The binder covered a surface of the NIF system FeS cluster assembly NifU C-terminal domain-containing protein from Gemella where a helical stretch lies beside a strand. Leucine, isoleucine, valine and tyrosine side chains provided hydrophobic footing there, with lysines and glutamates around them. The binder was a 70-residue miniprotein that met this surface with two helices.

Target sequence: MNKEYYETVDKIKFELEKIRPKLIKDGGNIEFINFKNGILKIRFLGECAHCELSHITLKYAIEKTIVEKIPEVNKVIEVKMSVV

Starting binder sequence: HHLSKKERRKLIKEIIRTHRRISRIEQAMINLEDAYPPDDPEAQKIAARNEKELEKELKLIYKLLDILLQ

A model of the two together, with the target as the first chain:
Amino acid sequence: MNKEYYETVDKIKFELEKIRPKLIKDGGNIEFINFKNGILKIRFLGECAHCELSHITLKYAIEKTIVEKIPEVNKVIEVKMSVV
Amino acid sequence: HHLSKKERRKLIKEIIRTHRRISRIEQAMINLEDAYPPDDPEAQKIAARNEKELEKELKLIYKLLDILLQ
Repeated sequence: MNKEYYETVDKIKFELEKIRPKLIKDGGNIEFINFKNGILKIRFLGECAHCELSHITLKYAIEKTIVEKIPEVNKVIEVKMSVV
Repeated sequence: HHLSKKERRKLIKEIIRTHRRISRIEQAMINLEDAYPPDDPEAQKIAARNEKELEKELKLIYKLLDILLQ
């Protein structure tokens, strides 16, 4: 892994930490999964996923913020829990 | 912004339907990545199609959300 990758991941985590207090206040959280080939994968945790419209507005606001602030991130996709 | 209650409900339904299509595409992208090595040429073709479809749906959902939140 190269220095540019770790610098981009640090920027991503910095932006996620700015958002996290608001999520925690609402009973939720957000998890970094990975960043690869310009694609950021995240997971939403807790109660912020209960109301579908509230979840949608939150997800796409986060995606817009990250893509606008971090040029290396081309896409943000949501990872959901797998049932095994 | 002068949406009737009926128009607003219809917009919210369209936003939810669009998000559900996006979620299916995102899951397909995850499943493809998990099933094939990154340099598999056929998997790369499918990934490019998924990426193109995702871009289309993202443009739509951002437009719909702009209308709703104005």

All structures and binding outcomes here were computed, and none was measured in an experiment. Each mutant was made from and compared with the parent sequence, meaning the best design up to that point. Substitutions always refer to the binder, and target residues are identified as such.

## Mutant 1: E51Y/I61F/L68Y

Three aromatic residues entered the second helix, where E51 had formed a salt bridge with target K75, I61 had rested against target Y60, and L68 against target L53. Predicted binding was far weaker. The mutant could not be placed reliably on the target. The lost charge pair or the added bulk may have been responsible.

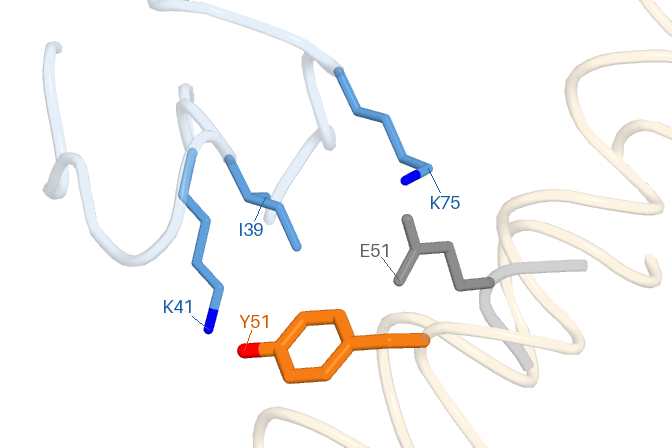
E51Y near target I39, K41 and K75, with the old side chain gray, the new one orange and target residues blue. Dashes in these pictures mark polar contacts in a single prediction; a bond that most other predictions lack is treated as absent in the text.

## Mutant 2: H19F/E26K

H19 had touched target I56 and Y60, hydrogen bonding to the latter. E26 had paired with target K59, lain against target I77 and hydrogen bonded to the backbone of target E78. The modelled interaction got much weaker, leaving no dependable pose. Phenylalanine cannot make histidine's hydrogen bond and lysine would face a like charge, so both substitutions plausibly hurt.

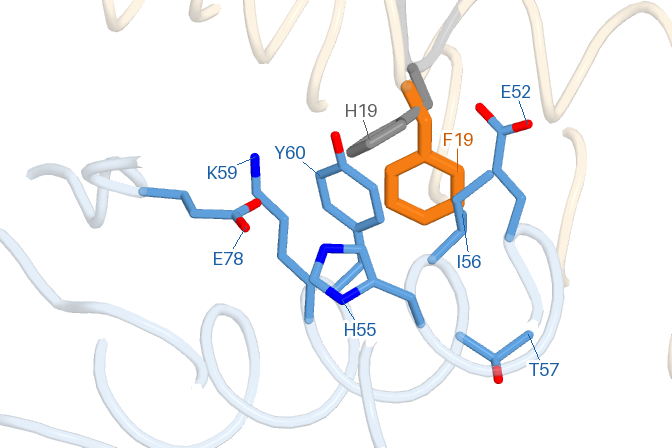
H19F overlaid on the parent's pose, with target I56, K59 and Y60.

## Mutant 3: H19D/E33A

H19, beside target I56 and Y60, became aspartate, while alanine replaced E33, the salt-bridge partner of target K36 and K41. The result was far weaker predicted binding. D19 kept the histidine's contacts and added a salt bridge to target K59, but A33 made no lasting contact and binder E26 lost its hydrogen bond to the target backbone. Those losses probably outweighed the new bridge.

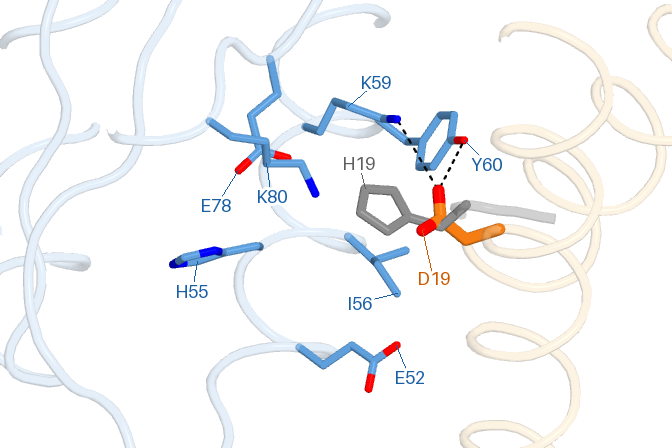
H19D with target I56, K59, Y60 and E78.

## Mutant 4: I16K/S23N/E33A

I16 had leaned on target I56, S23 had only grazed target K80, and E33 had paired with target K36 and K41. Binding was predicted to be much weaker, and no trustworthy pose emerged. A second setback involving E33A suggested that this acid mattered, although neither mutant tested it alone.

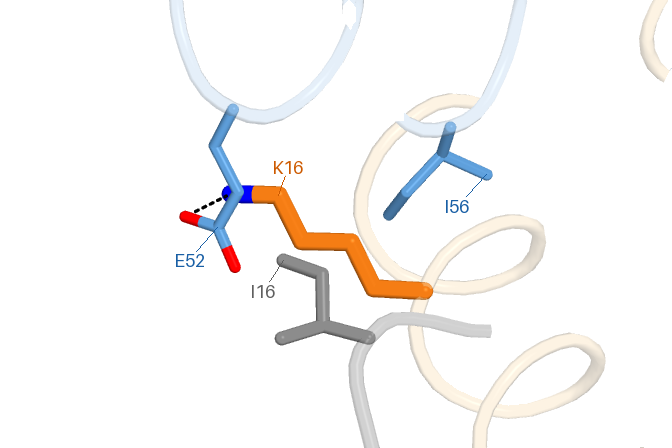
I16K beside target E52 and I56.

## Mutant 5: I16A/E26H

This pair shortened I16, which had contacted target I56, and replaced E26, which had engaged target K59, I77 and the E78 backbone. The modelled interaction weakened sharply. With no reliable structure to inspect, one reasonable guess was that a largely neutral histidine could not replace glutamate opposite the target's lysine.

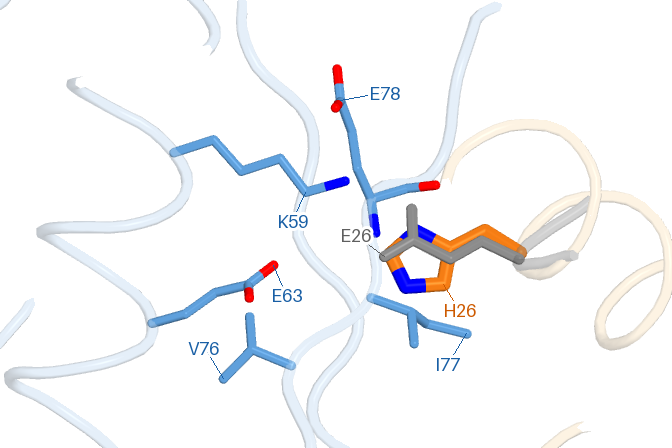
E26H overlaid on the parent's pose, with target K59, I77 and E78.

## Mutant 6: R24K/E26N/P41K

Neither R24 nor P41 had made persistent contact with the target, whereas E26 had linked target K59 to the strand. Predicted binding again became far weaker, and the binder's placement was uncertain. The shorter, uncharged N26 was the likeliest cause, though the other substitutions could have affected the binder's fold.

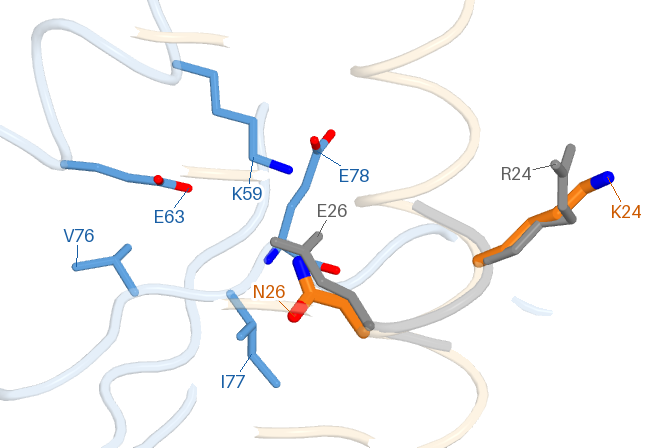
E26N and R24K overlaid on the parent's pose, with target K59, I77 and E78.

## Mutant 7: L58R/L68F

Two leucines changed: L58, which had sat against target Y60, and L68, which had met target L53. Predicted binding was stronger, and this mutant became the parent sequence. R58 formed a salt bridge with target E63, and F68 kept the contact with target L53. Binder Y62 gained contact with target E63 and a hydrogen bond to the backbone of target Y60, while binder H19 and I22 lost their hold on that tyrosine. Arginine's reach to a nearby acid may explain the gain, but F68 could have contributed.

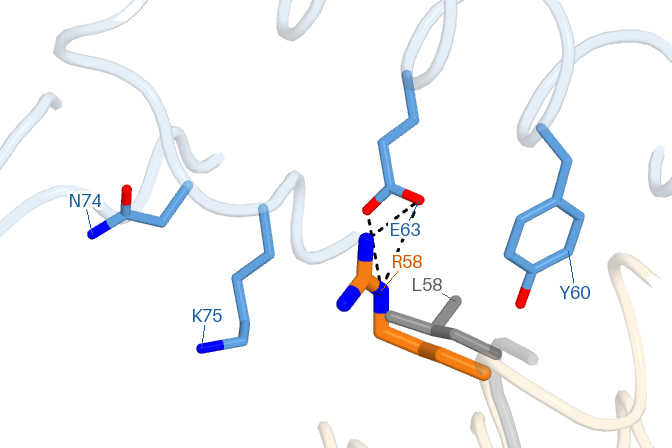
L58R with target Y60, E63, N74 and K75.

## Mutant 8: R20D/I61F

R20 had formed a salt bridge with target E52, and I61 had adjoined target Y60. Together the substitutions made the modelled interaction much weaker, with no credible pose. As in mutant 1, a phenylalanine at 61 might have crowded the target's tyrosine, but its effect could not be separated from the charge reversal.

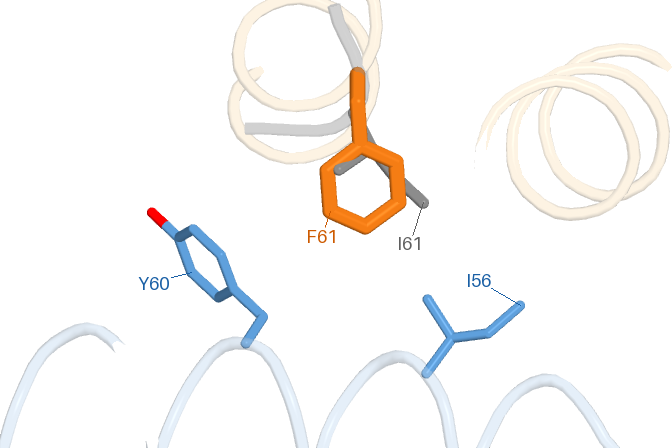
I61F beside target I56 and Y60.

## Mutant 9: I16H/I30S/I61W

In the parent sequence, I16 had brushed target E52 and I56, I30 had covered target I77 and V79, and I61 had touched target Y60. Predicted binding was far weaker. No pose was dependable, but serine probably gave up hydrophobic contact with the strand, and tryptophan may have been too large for position 61.

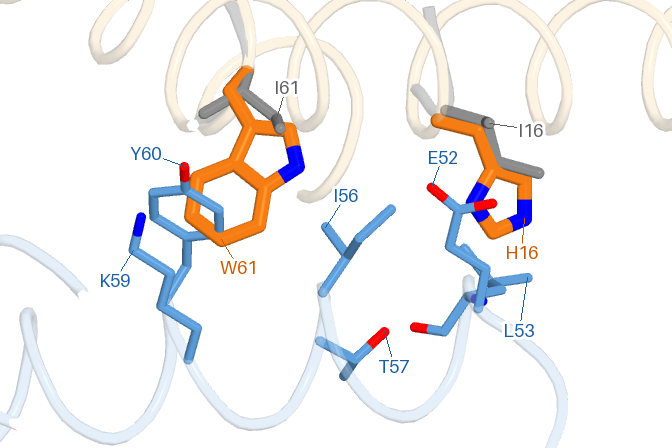
I61W and I16H overlaid on the parent's pose, with target E52, I56 and Y60.

## Mutant 10: R58K/I61T

R58, the partner of target E63, became lysine, and I61, next to target Y60, became threonine. Predicted binding was essentially unchanged, so the parent sequence stayed. K58 kept the salt bridge and hydrogen bonded to the backbone of target V76, while T61 still touched target Y60. Preserving the charge at 58 and a compact branched shape at 61 apparently sufficed.

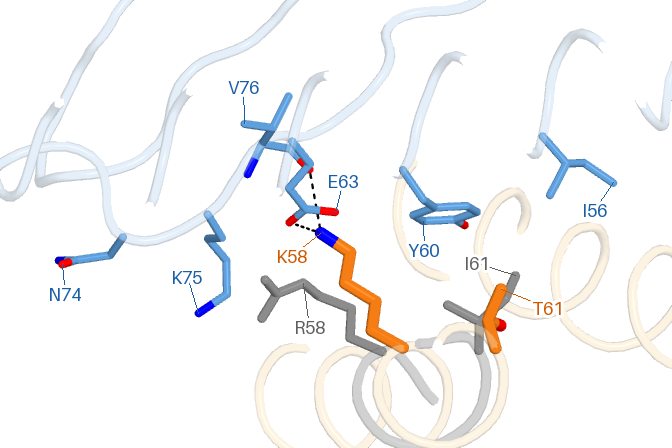
R58K and I61T with target Y60, E63 and V76.

## Mutant 11: L54I/I61L/L65D

L54 had lain along target K75, I61 against target Y60, and L65 against target I56 and Y60. The modelled interaction became far weaker, and the complex had no well-defined arrangement. Burying aspartate in a hydrophobic patch is costly, which made L65D a likelier cause than the two conservative substitutions.

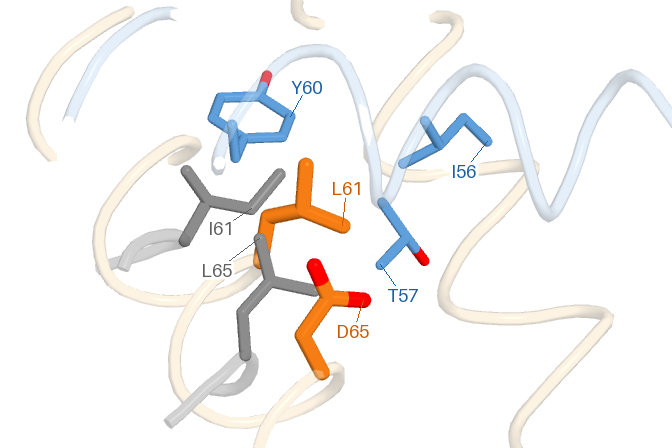
L65D and I61L with target I56, T57 and Y60.

## Mutant 12: I15M/R20D

I15 had contacted target L53 and I56, and R20 had paired with target E52. The modelled interaction got stronger, and both substitutions were carried forward. Their own contacts did not explain this: M15 only skimmed the same residues, and D20 put a negative charge near target E52. Binder H19 and I22 did regain their contacts with target Y60, so the benefit may have been indirect. The result also pointed to I61F as the greater problem in mutant 8.

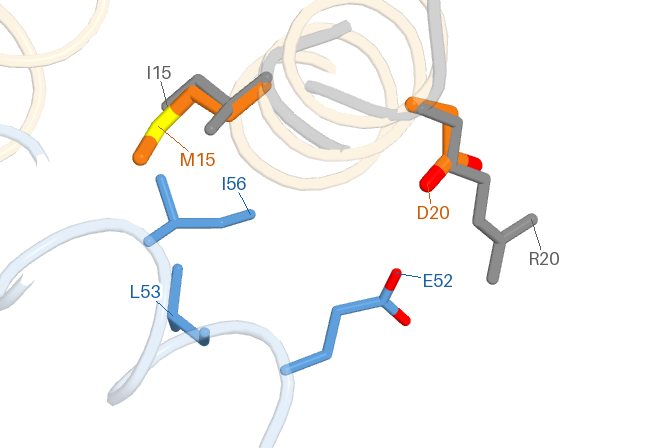
I15M and R20D with target E52, L53 and I56.

## Mutant 13: D20E/E26A/R58A

D20 had sat near target E52, while E26 and R58 had formed salt bridges with target K59 and E63, respectively. Much weaker predicted binding followed, without a reliable pose. Removing both bridging side chains probably mattered more than lengthening the acid at 20.

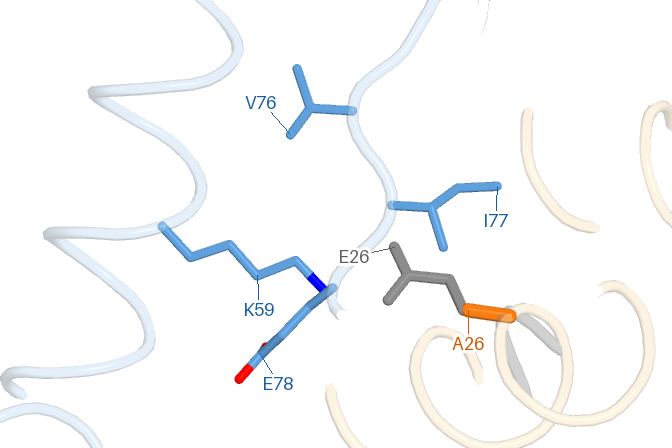
E26A overlaid on the parent's pose, with target K59, I77 and E78.

## Mutant 14: E26I/F68Q

E26 had held target K59 and the neighbouring strand, and F68 had rested on target L53 and T57. Predicted binding weakened greatly. The binder shifted, with I26 meeting target K75, Q68 hydrogen bonding to target T57, and binder M29 leaving target I77. The shift fitted the idea that E26 helped position the binder, though F68Q could also have played a part.

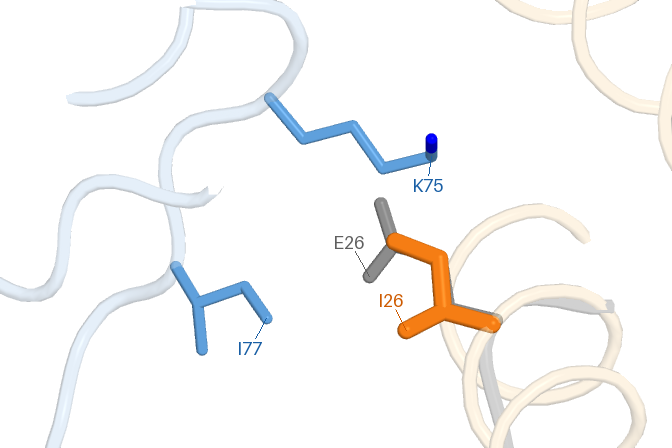
E26I with target K75 and I77, with the parent binder overlaid on the new pose.

## Mutant 15: R58N/Y62N

Asparagine replaced both R58, which had paired with target E63, and Y62, which had lain against target Y60 and hydrogen bonded to its backbone and to target E63. The modelled interaction was far weaker. No convincing pose was found, and the short, neutral side chains presumably supplied neither the charge nor the reach of the originals.

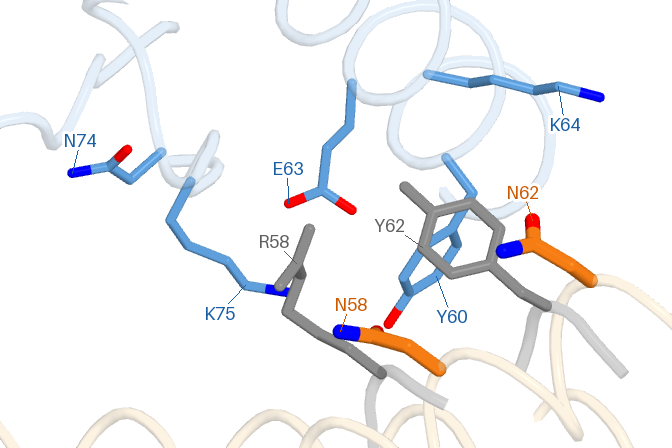
Y62N and R58N with target Y60, E63 and K64.

## Mutant 16: I16A/R58K

I16 had touched target E52 and I56, and R58 had bridged to target E63. Predicted binding stayed about the same, and the parent sequence was retained. A16 made only glancing contact, while K58 kept the bridge and again reached the backbone of target V76. This tolerance of alanine suggested that E26H had been the main liability in mutant 5.

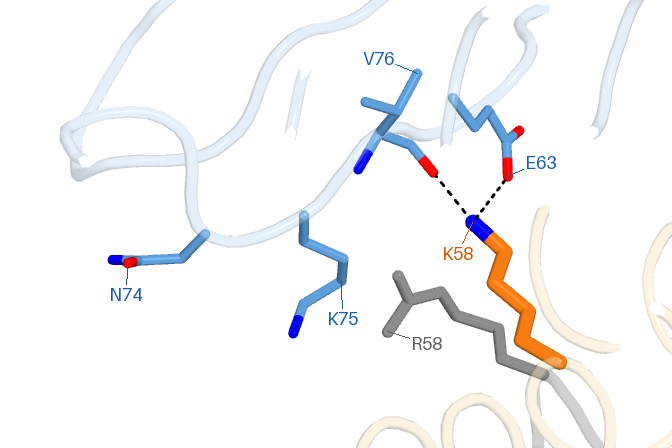
R58K with target E63 and V76.

## Mutant 17: Y62W/F68I

Y62 had hydrogen bonded to target E63 and the backbone of target Y60, and F68 had covered target L53 and T57. The modelled interaction got much weaker. W62 lay against target E63 and K64 without those hydrogen bonds, and I68 had no consistent partner. Losing the tyrosine hydroxyl, the phenylalanine's reach, or both could account for this.

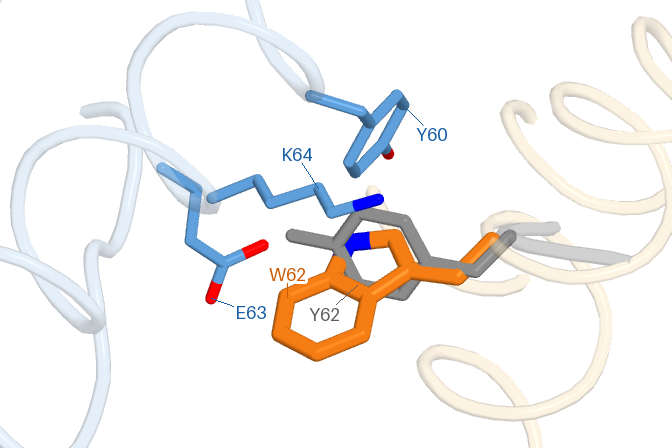
Y62W with target Y60, E63 and K64.

## Mutant 18: I16K/D20R/D40Y

I16 had contacted target E52 and I56, D20 had faced the like charge of target E52, and the loop residue D40 had lacked any regular target contact. Predicted binding became stronger, making this the new parent sequence. K16 kept both contacts, R20 restored the salt bridge to target E52, and Y40 stayed off the interface. More positive charge near that glutamate was a plausible explanation, although no substitution was isolated.

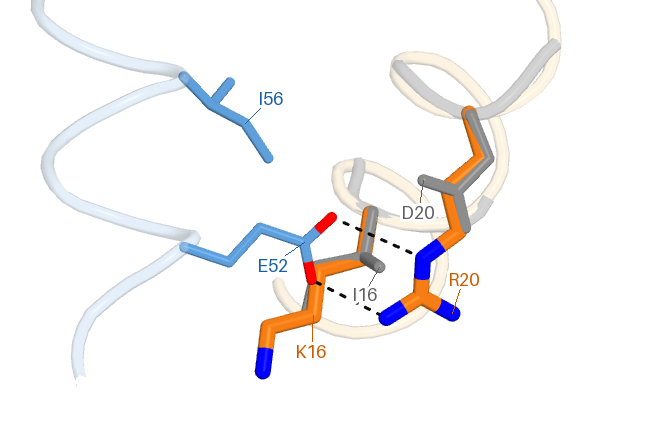
I16K and D20R with target E52 and I56.

## Mutant 19: K16A/R20M

K16 had lain against target E52 and I56, and R20 had paired with target E52. Predicted binding was weaker, and the mutant was not kept. A16 scarcely reached its former partners, and M20 found no stable contact. This supported the inference that the two long, basic side chains were useful together.

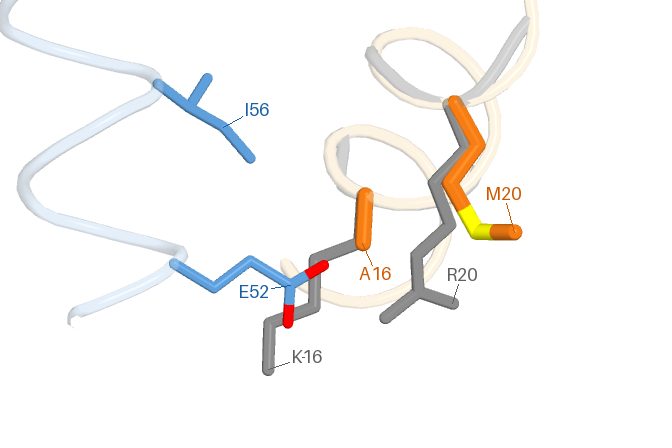
K16A and R20M with target E52 and I56.

## The final design and the target's preferences

Mutant 18 was the best design overall, with far stronger predicted binding than the starting binder and a confidently modelled interface. It differed from the start by I15M/I16K/D40Y/L58R/L68F, position 20 having returned to arginine.

Final binder sequence: HHLSKKERRKLIKEMKRTHRRISRIEQAMINLEDAYPPDYPEAQKIAARNEKELEKERKLIYKLLDIFLQ

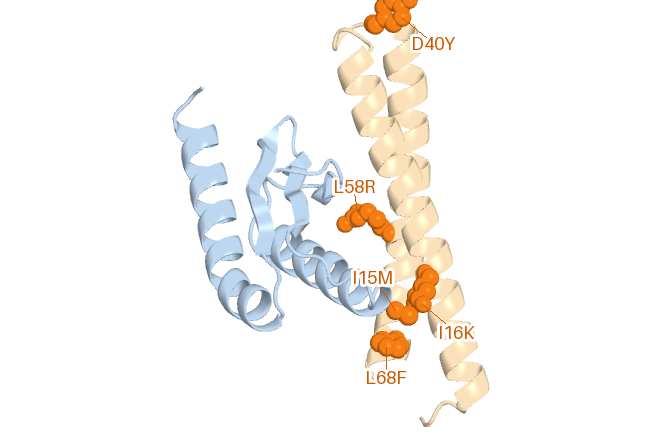
The final complex, with the target pale blue, the binder pale orange and side chains that differ from the start as orange spheres.

The predictions favored hydrophobic contact along the target's helical stretch. Binder I12 and F68 met target L53, while binder H19, I22, I61, Y62 and L65 surrounded target Y60, with the histidine and tyrosine also supplying hydrogen bonds. Binder M29, I30 and L54 covered the strand at target K75, I77 and V79.

Around that core, the predictions favored complementary charges: glutamate at binder position 26 for target K59, glutamate at 33 for target K41, and arginine or lysine at 58 for target E63. Basic residues at 16 and 20 appeared to suit target E52, although those positions were more forgiving.

The changes to avoid were inferred from combined substitutions. Every mutant that replaced binder E26 had far weaker predicted binding. So did those that replaced binder H19, E33 or Y62, or that carried serine at 30, an aromatic ring at 61, aspartate at 65, or glutamine or isoleucine at 68.